# Design review: a nanobody against a nuclear transport factor 2 family protein

The target was a nuclear transport factor 2 family protein from Pseudonocardiaceae, possibly a single domain of it.

Target sequence: MTTTTTPEDVVREVFRRDGAGDLDGAAALFAPSVDFAIPGAPDIPWIPDADSPEGMREFFRRLHDQLSRESFDITHTLTDGDDVVLLGRLHSVVKATGRPIHSRFAMHMTVTDGLITRWHMYEDGWEVARAAGLVTTD

Starting nanobody, numbered sequentially along the chain: QVQLVESGGGLVQAGGSLRLSCVVSGSILNILRMGWYRQAPGKQRELVAAIVSEDFLIYVDSVKGRFTISKDNAKKTVYLQMNSLKPEDTADYFCNLLRNAPGLEYVWGQGTQVTVSS

A model of the two together, with the target as the first chain:
Amino acid sequence: MTTTTTPEDVVREVFRRDGAGDLDGAAALFAPSVDFAIPGAPDIPWIPDADSPEGMREFFRRLHDQLSRESFDITHTLTDGDDVVLLGRLHSVVKATGRPIHSRFAMHMTVTDGLITRWHMYEDGWEVARAAGLVTTD
Amino acid sequence: QVQLVESGGGLVQAGGSLRLSCVVSGSILNILRMGWYRQAPGKQRELVAAIVSEDFLIYVDSVKGRFTISKDNAKKTVYLQMNSLKPEDTADYFCNLLRNAPGLEYVWGQGTQVTVSS
């Protein structure tokens, strides 16, 4: 029986641990240096500057503290070598403002030697900024 | 206060086996990941194998099926069983812990040399 862990397996395990509230265990799947990016408006409260497992733990903590995740639907999982791309849709509610976020997303993770070295989330930056209260609606 | 001491390295012919041991001095509470890295001359240090918590094992592709990581909590020891050794496995092997102390902390051993002759 082979015990080989694929890049997709590692990514899936992060989501499993994060979903179970095991933030330390999720962070332990990251490499010492992490290329983290969620492009969009500056100063979104749940998006820290992060480049390490400690930073990723803080990111997951802020997500749990500040957002209520209503759904997170992955519609496609694509892999190429060390790269894993997830496509999907999400619905969250910002706890501080009560405003929803409805967004399609693409996530790009890279798993190098069994640990995550890239975590990129591409989402609707306008929707996020509006929900966070950083832009004026109408 | 936590220290790691590796042993079990040495010279072995290709096809042979070695078992590396890493003894943890100090508390093993709050250890999130235990693993082995290696560094060949002129190369970057790379992960070889890791145990994340108790139940998730990671191996780099080049050692798949040949190396086995395990641990013995009673002895505070992490093992790397290396079988079917190849000359390209020649490197310094380092034990590593990631722990919550508080804040995430990496602890490294001094390393043990493995040399595989052709």

Every structure and outcome here reflects a computer prediction of the interface rather than an experiment.

## CDR3 and CDR2 at the target's Pro32 and Leu29

Trial 1 changed the binder's tyrosine 106 to aspartate and was predicted to be very harmful. The CDR3 ring had rested against the target's Pro32, and the variant could not be placed reliably. A small, charged side chain probably made a poor substitute beside nonpolar proline.

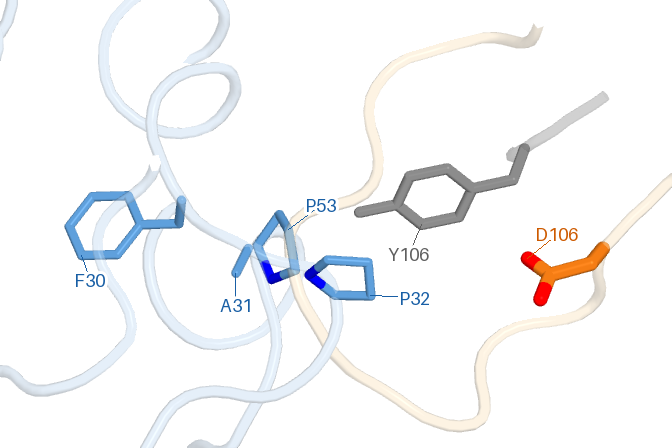
Tyrosine 106 to aspartate, overlaid on the parent's pose near target Phe30, Pro32 and Pro53, with the old side chain gray, the new one orange and target residues blue. Each close-up shows one of several predicted models, with close polar atoms joined by dashes; the description keeps to bonds found in a majority of the models.

Trial 2 combined valine 52 to serine with tyrosine 106 to arginine, giving what was expected to be a much weaker binder. In CDR2, Val52 had touched the target's Ala28 and Leu29. Both changes made nonpolar contact points more polar, and with no dependable pose, neither could be singled out.

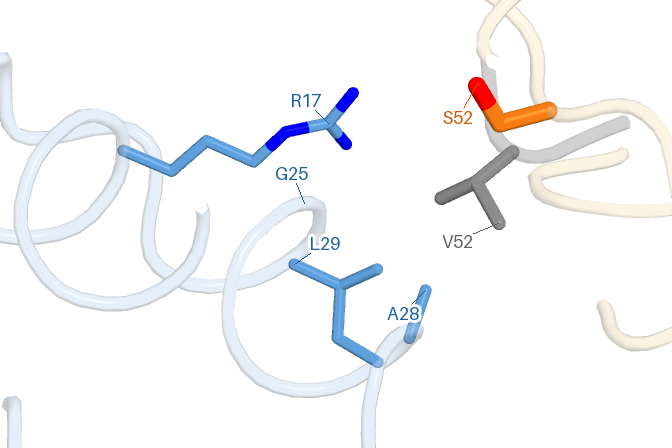
Valine 52 to serine, overlaid on the parent's pose near target Arg17, Ala28 and Leu29.

## The target's N-terminus and the backbone around Ala28

In trial 3, tyrosine 59 to glutamine was predicted to be helpful, and the variant became the parent. The CDR2 tyrosine had only grazed the target's Thr3. Gln59 touched Thr2 and hydrogen-bonded with Thr5, including backbone to backbone, while the binder's Asp61 reached Thr4. The slimmer side chain may have let this threonine-rich tail settle alongside CDR2.

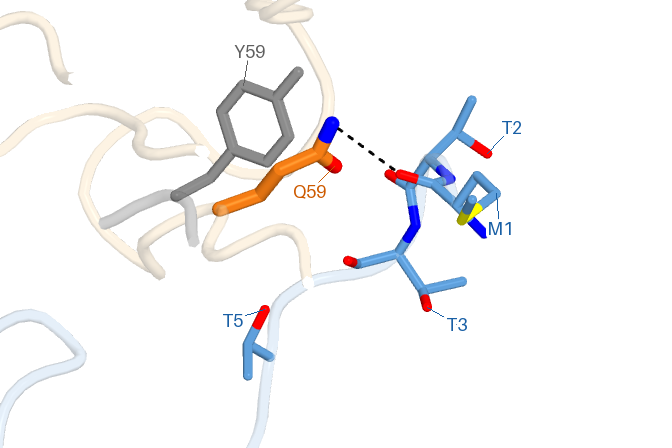
Tyrosine 59 to glutamine, with target Thr2, Thr3 and Thr5.

Trial 4, arginine 33 to lysine in CDR1, was expected to weaken binding greatly. Arg33 had hydrogen-bonded to the target's Ala28 backbone and leaned on Leu115. Lysine bonded to the Ala28 and Phe30 backbones but left Leu115, and the binder's Gln59 lost its bonds to Thr5. Charge was unchanged, so arginine's reach and flat shape probably mattered.

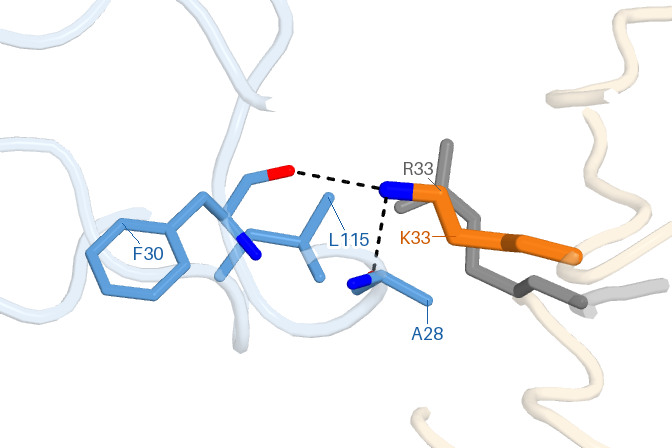
Arginine 33 to lysine, with target Ala28, Phe30 and Leu115.

Trial 5 paired glutamine 59 to tyrosine with tyrosine 106 to histidine, and the prediction was a far weaker binder. The reversal at 59 gave up the bonds to the target's Thr5, while His106 only brushed Pro32. Trial 3 suggested that the reversal explained some of the loss.

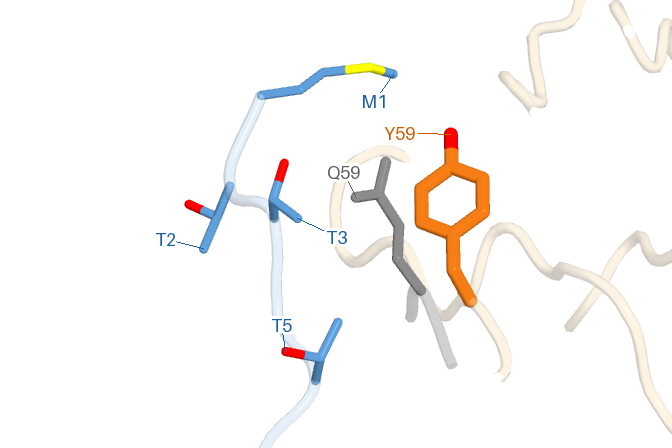
Glutamine 59 to tyrosine, with target Thr2, Thr3 and Thr5.

Trial 6 made two CDR3 changes, leucine 98 to arginine and tyrosine 106 to histidine, together predicted to be very harmful. No trustworthy pose emerged. Leu98 had covered the target's Ala28, an unpromising place for a charge, but histidine could equally have been responsible.

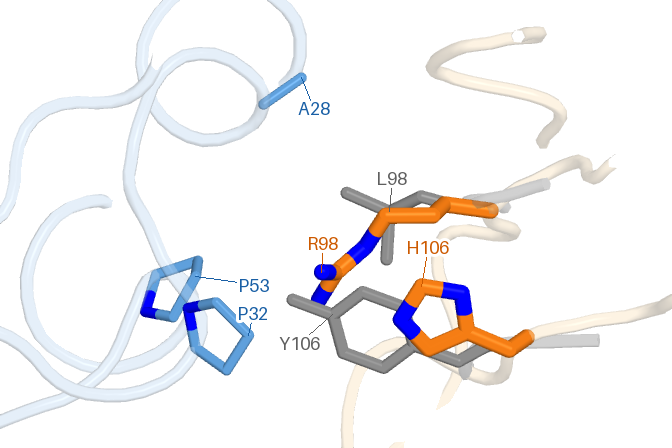
Leucine 98 to arginine and tyrosine 106 to histidine, with target Ala28, Pro32 and Pro53.

## CDR2 along the Glu13 to Arg17 helix

With valine 52 to tryptophan, trial 7 was expected to be a much weaker binder. Like valine, tryptophan touched the target's Arg17 and Leu29, and it added Leu115 and a bond to the Ala28 backbone. However, the binder's residues 52 and 53 lost their hydrogen bonds to Arg17, suggesting that the bulky ring displaced the loop.

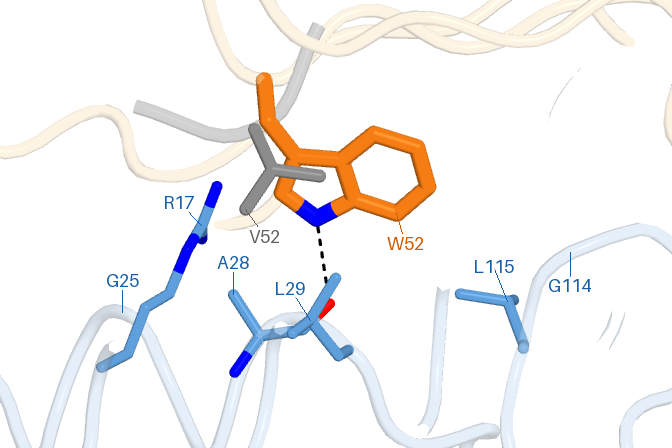
Valine 52 to tryptophan, with target Arg17, Ala28, Leu29 and Leu115.

Trial 8 changed aspartate 55 to tryptophan, also predicted to be very harmful. Asp55 had formed salt bridges with the target's Arg16 and Arg17, despite sitting near the similarly charged Glu13. The variant's placement was uncertain, but a large neutral ring could not have kept those bridges.

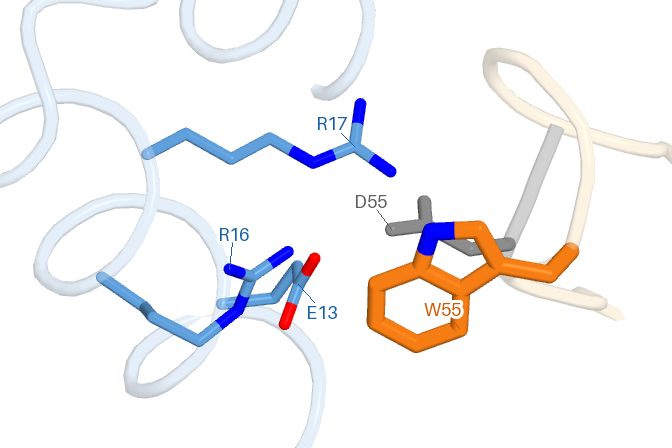
Aspartate 55 to tryptophan, with target Glu13, Arg16 and Arg17.

Trial 9, phenylalanine 56 to tyrosine plus leucine 104 to phenylalanine, was expected to yield a weaker binder. In CDR2, Tyr56 kept the target's Glu13 and Leu29 but lost Thr5 and Asp9, and Asp55's bridge to Arg16 disappeared. In CDR3, Phe104 retained leucine's contacts and added Ala27. The losses clustered in CDR2, although neither change was tested alone.

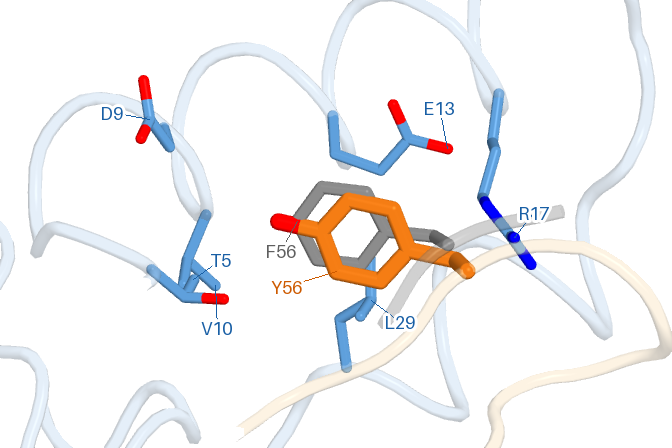
Phenylalanine 56 to tyrosine, with target Thr5, Asp9, Glu13 and Leu29.

Trial 10 combined valine 52 to leucine with leucine 98 to methionine. The pair was predicted to be helpful and entered the parent. Leu52 lay against the target's Ala28 as well as Arg17 and Leu29, while Met98 reached beyond Ala28 to Pro53. The binder's Asp55 lost its salt bridges, but its Glu54 took over at Arg16. Modestly longer nonpolar side chains plausibly fitted better, though the credit could not be divided.

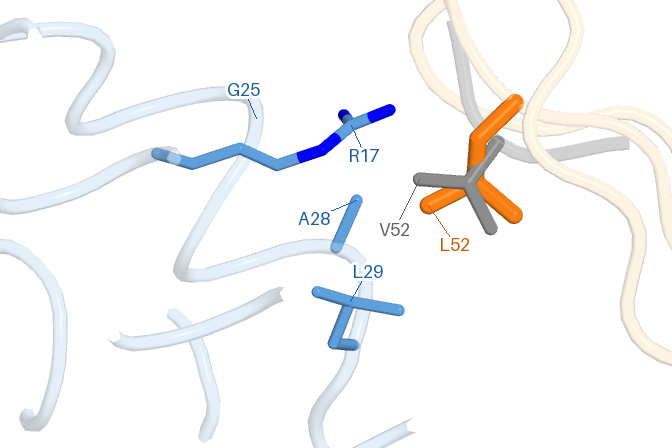
Valine 52 to leucine, with target Arg17, Ala28 and Leu29.

## CDR3 between the target's Asp24 and Pro53

In trial 11, tyrosine 106 to asparagine was predicted to be very harmful and left no credible pose. Tyr106 had only skimmed the target's Pro32 and Pro53 in this parent, so direct contacts hardly explained the result. The ring may have supported the shape of CDR3.

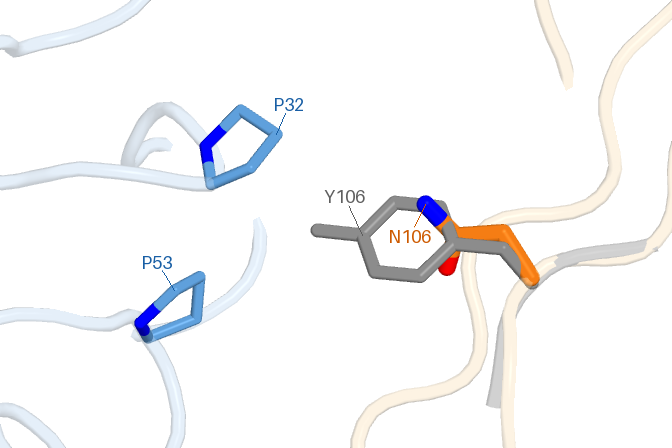
Tyrosine 106 to asparagine, overlaid on the parent's pose near target Pro32 and Pro53.

A weaker binder was expected from trial 12, leucine 104 to isoleucine with tyrosine 106 to tryptophan. Ile104 kept the target's Pro53 and Glu54 but lost Arg57, while Trp106 sat against Pro32. The loss was milder than in other trials changing 106, perhaps because a large aromatic ring remained.

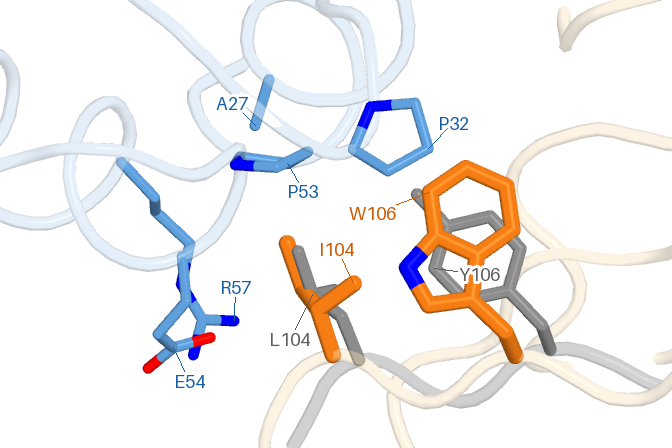
Leucine 104 to isoleucine and tyrosine 106 to tryptophan, with target Pro32, Pro53, Glu54 and Arg57.

Trial 13 changed leucine 104 to tyrosine, which was expected to make a stronger binder and was carried forward. Tyrosine gave up the target's Arg57 and a backbone bond to Glu54, but still touched Pro53 and Glu54, added Ala27 and hydrogen-bonded to Asp24. A ring tipped with a hydroxyl seemed to suit this nonpolar patch with an acidic edge.

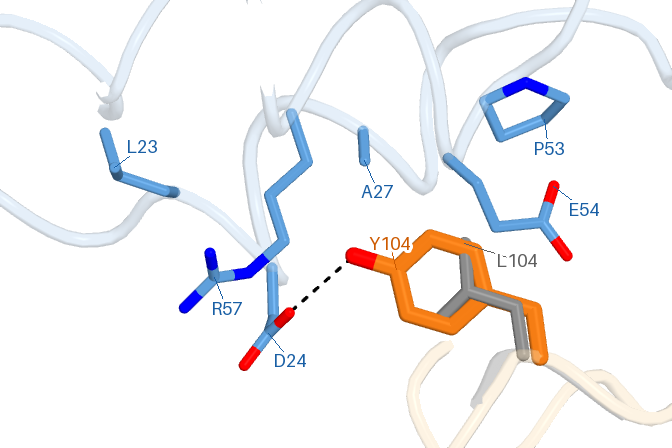
Leucine 104 to tyrosine, with target Asp24, Ala27, Pro53 and Glu54.

## Contacts around the target's Leu29, Ala27 and Gly114

Trial 14, phenylalanine 56 to asparagine, was predicted to be very harmful. Phe56 had lain against the target's Glu13 and Leu29. Asparagine hydrogen-bonded to Thr4 and Glu13 but abandoned Leu29, and the binder's contacts with the N-terminal tail rearranged. New polar bonds apparently could not replace the nonpolar cover.

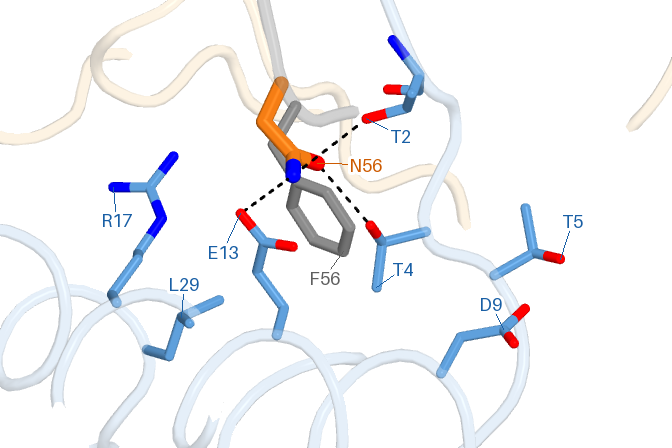
Phenylalanine 56 to asparagine, with target Thr4, Glu13 and Leu29.

For tyrosine 104 to tryptophan in trial 15, the expectation was a weaker binder. Tryptophan touched the target's Asp24, Ala27, Glu54 and Arg57 but lost Pro53 and the hydrogen bond to Asp24. This suggested that tyrosine's fit and hydroxyl mattered more than ring size.

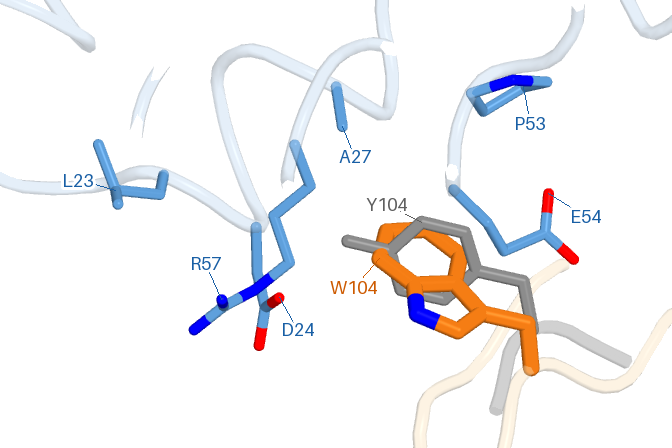
Tyrosine 104 to tryptophan, with target Asp24, Ala27, Pro53 and Arg57.

Trial 16 changed isoleucine 58 to methionine in CDR2 and was expected to be a far weaker binder. Methionine kept the contact with the target's Gly114 and added Thr5, but the binder's Leu52 came away from Arg17 and Ala28. The longer chain may have shifted CDR2.

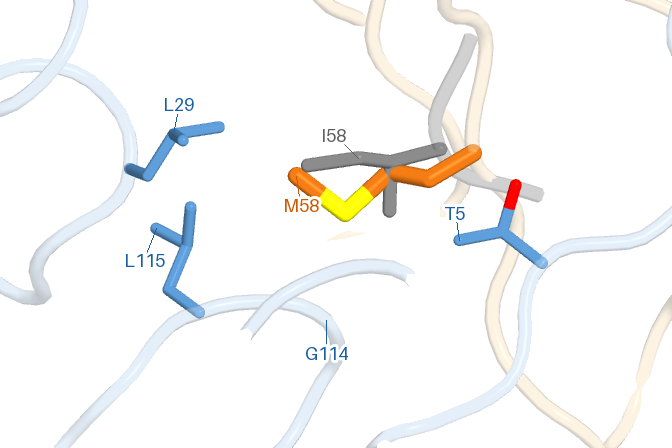
Isoleucine 58 to methionine, with target Thr5, Leu29 and Gly114.

In trial 17, methionine 98 to proline was predicted to be very harmful, with no convincing pose. Met98 had covered the target's Ala28. Proline, short and lacking a backbone NH, may have both removed that cover and distorted the base of CDR3.

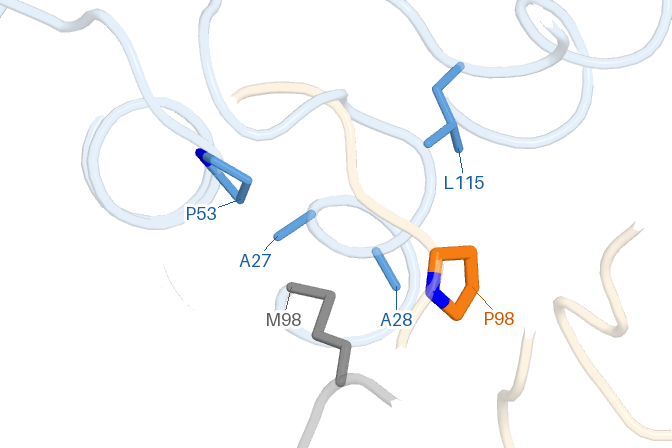
Methionine 98 to proline, overlaid on the parent's pose near target Ala27, Ala28 and Pro53.

## What the target wanted

The best design came from trial 13 and carried valine 52 to leucine, tyrosine 59 to glutamine, leucine 98 to methionine and leucine 104 to tyrosine. It was expected to be a much stronger binder than the start, with a confidently modelled interface.

Final sequence: QVQLVESGGGLVQAGGSLRLSCVVSGSILNILRMGWYRQAPGKQRELVAAILSEDFLIQVDSVKGRFTISKDNAKKTVYLQMNSLKPEDTADYFCNLMRNAPGYEYVWGQGTQVTVSS

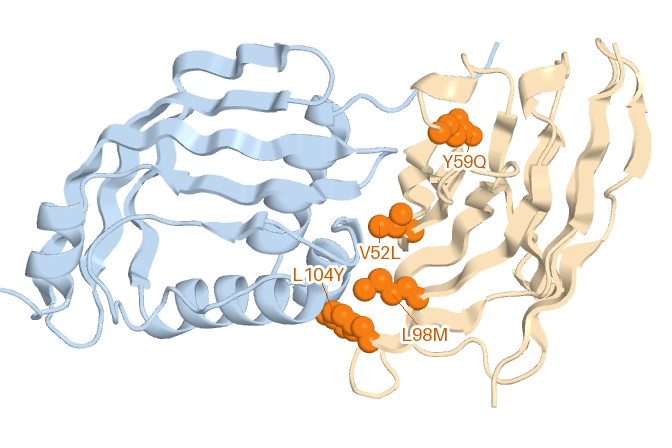
The final complex, with the target pale blue, the binder pale orange and side chains differing from the start as orange spheres.

The predictions favored nonpolar cover over the target's Ala28 and Leu29, supplied by the binder's Leu52, Phe56 and Met98. Polar anchors surrounded that center: the binder's Arg33 at the Ala28 backbone, Gln59 along the N-terminal threonines and Tyr104 at Asp24. They also favored keeping Ile58 against the target's Gly114, an acidic CDR2 residue near Arg16, and Tyr106 despite its faint contacts.

The predictions argued against tryptophan at binder positions 52, 55 and 104, small polar residues at 56 and 106, and proline at 98. Even conservative changes, lysine at 33 and methionine at 58, were costly, and new contacts were a poor guide when existing CDR2 contacts were lost alongside them.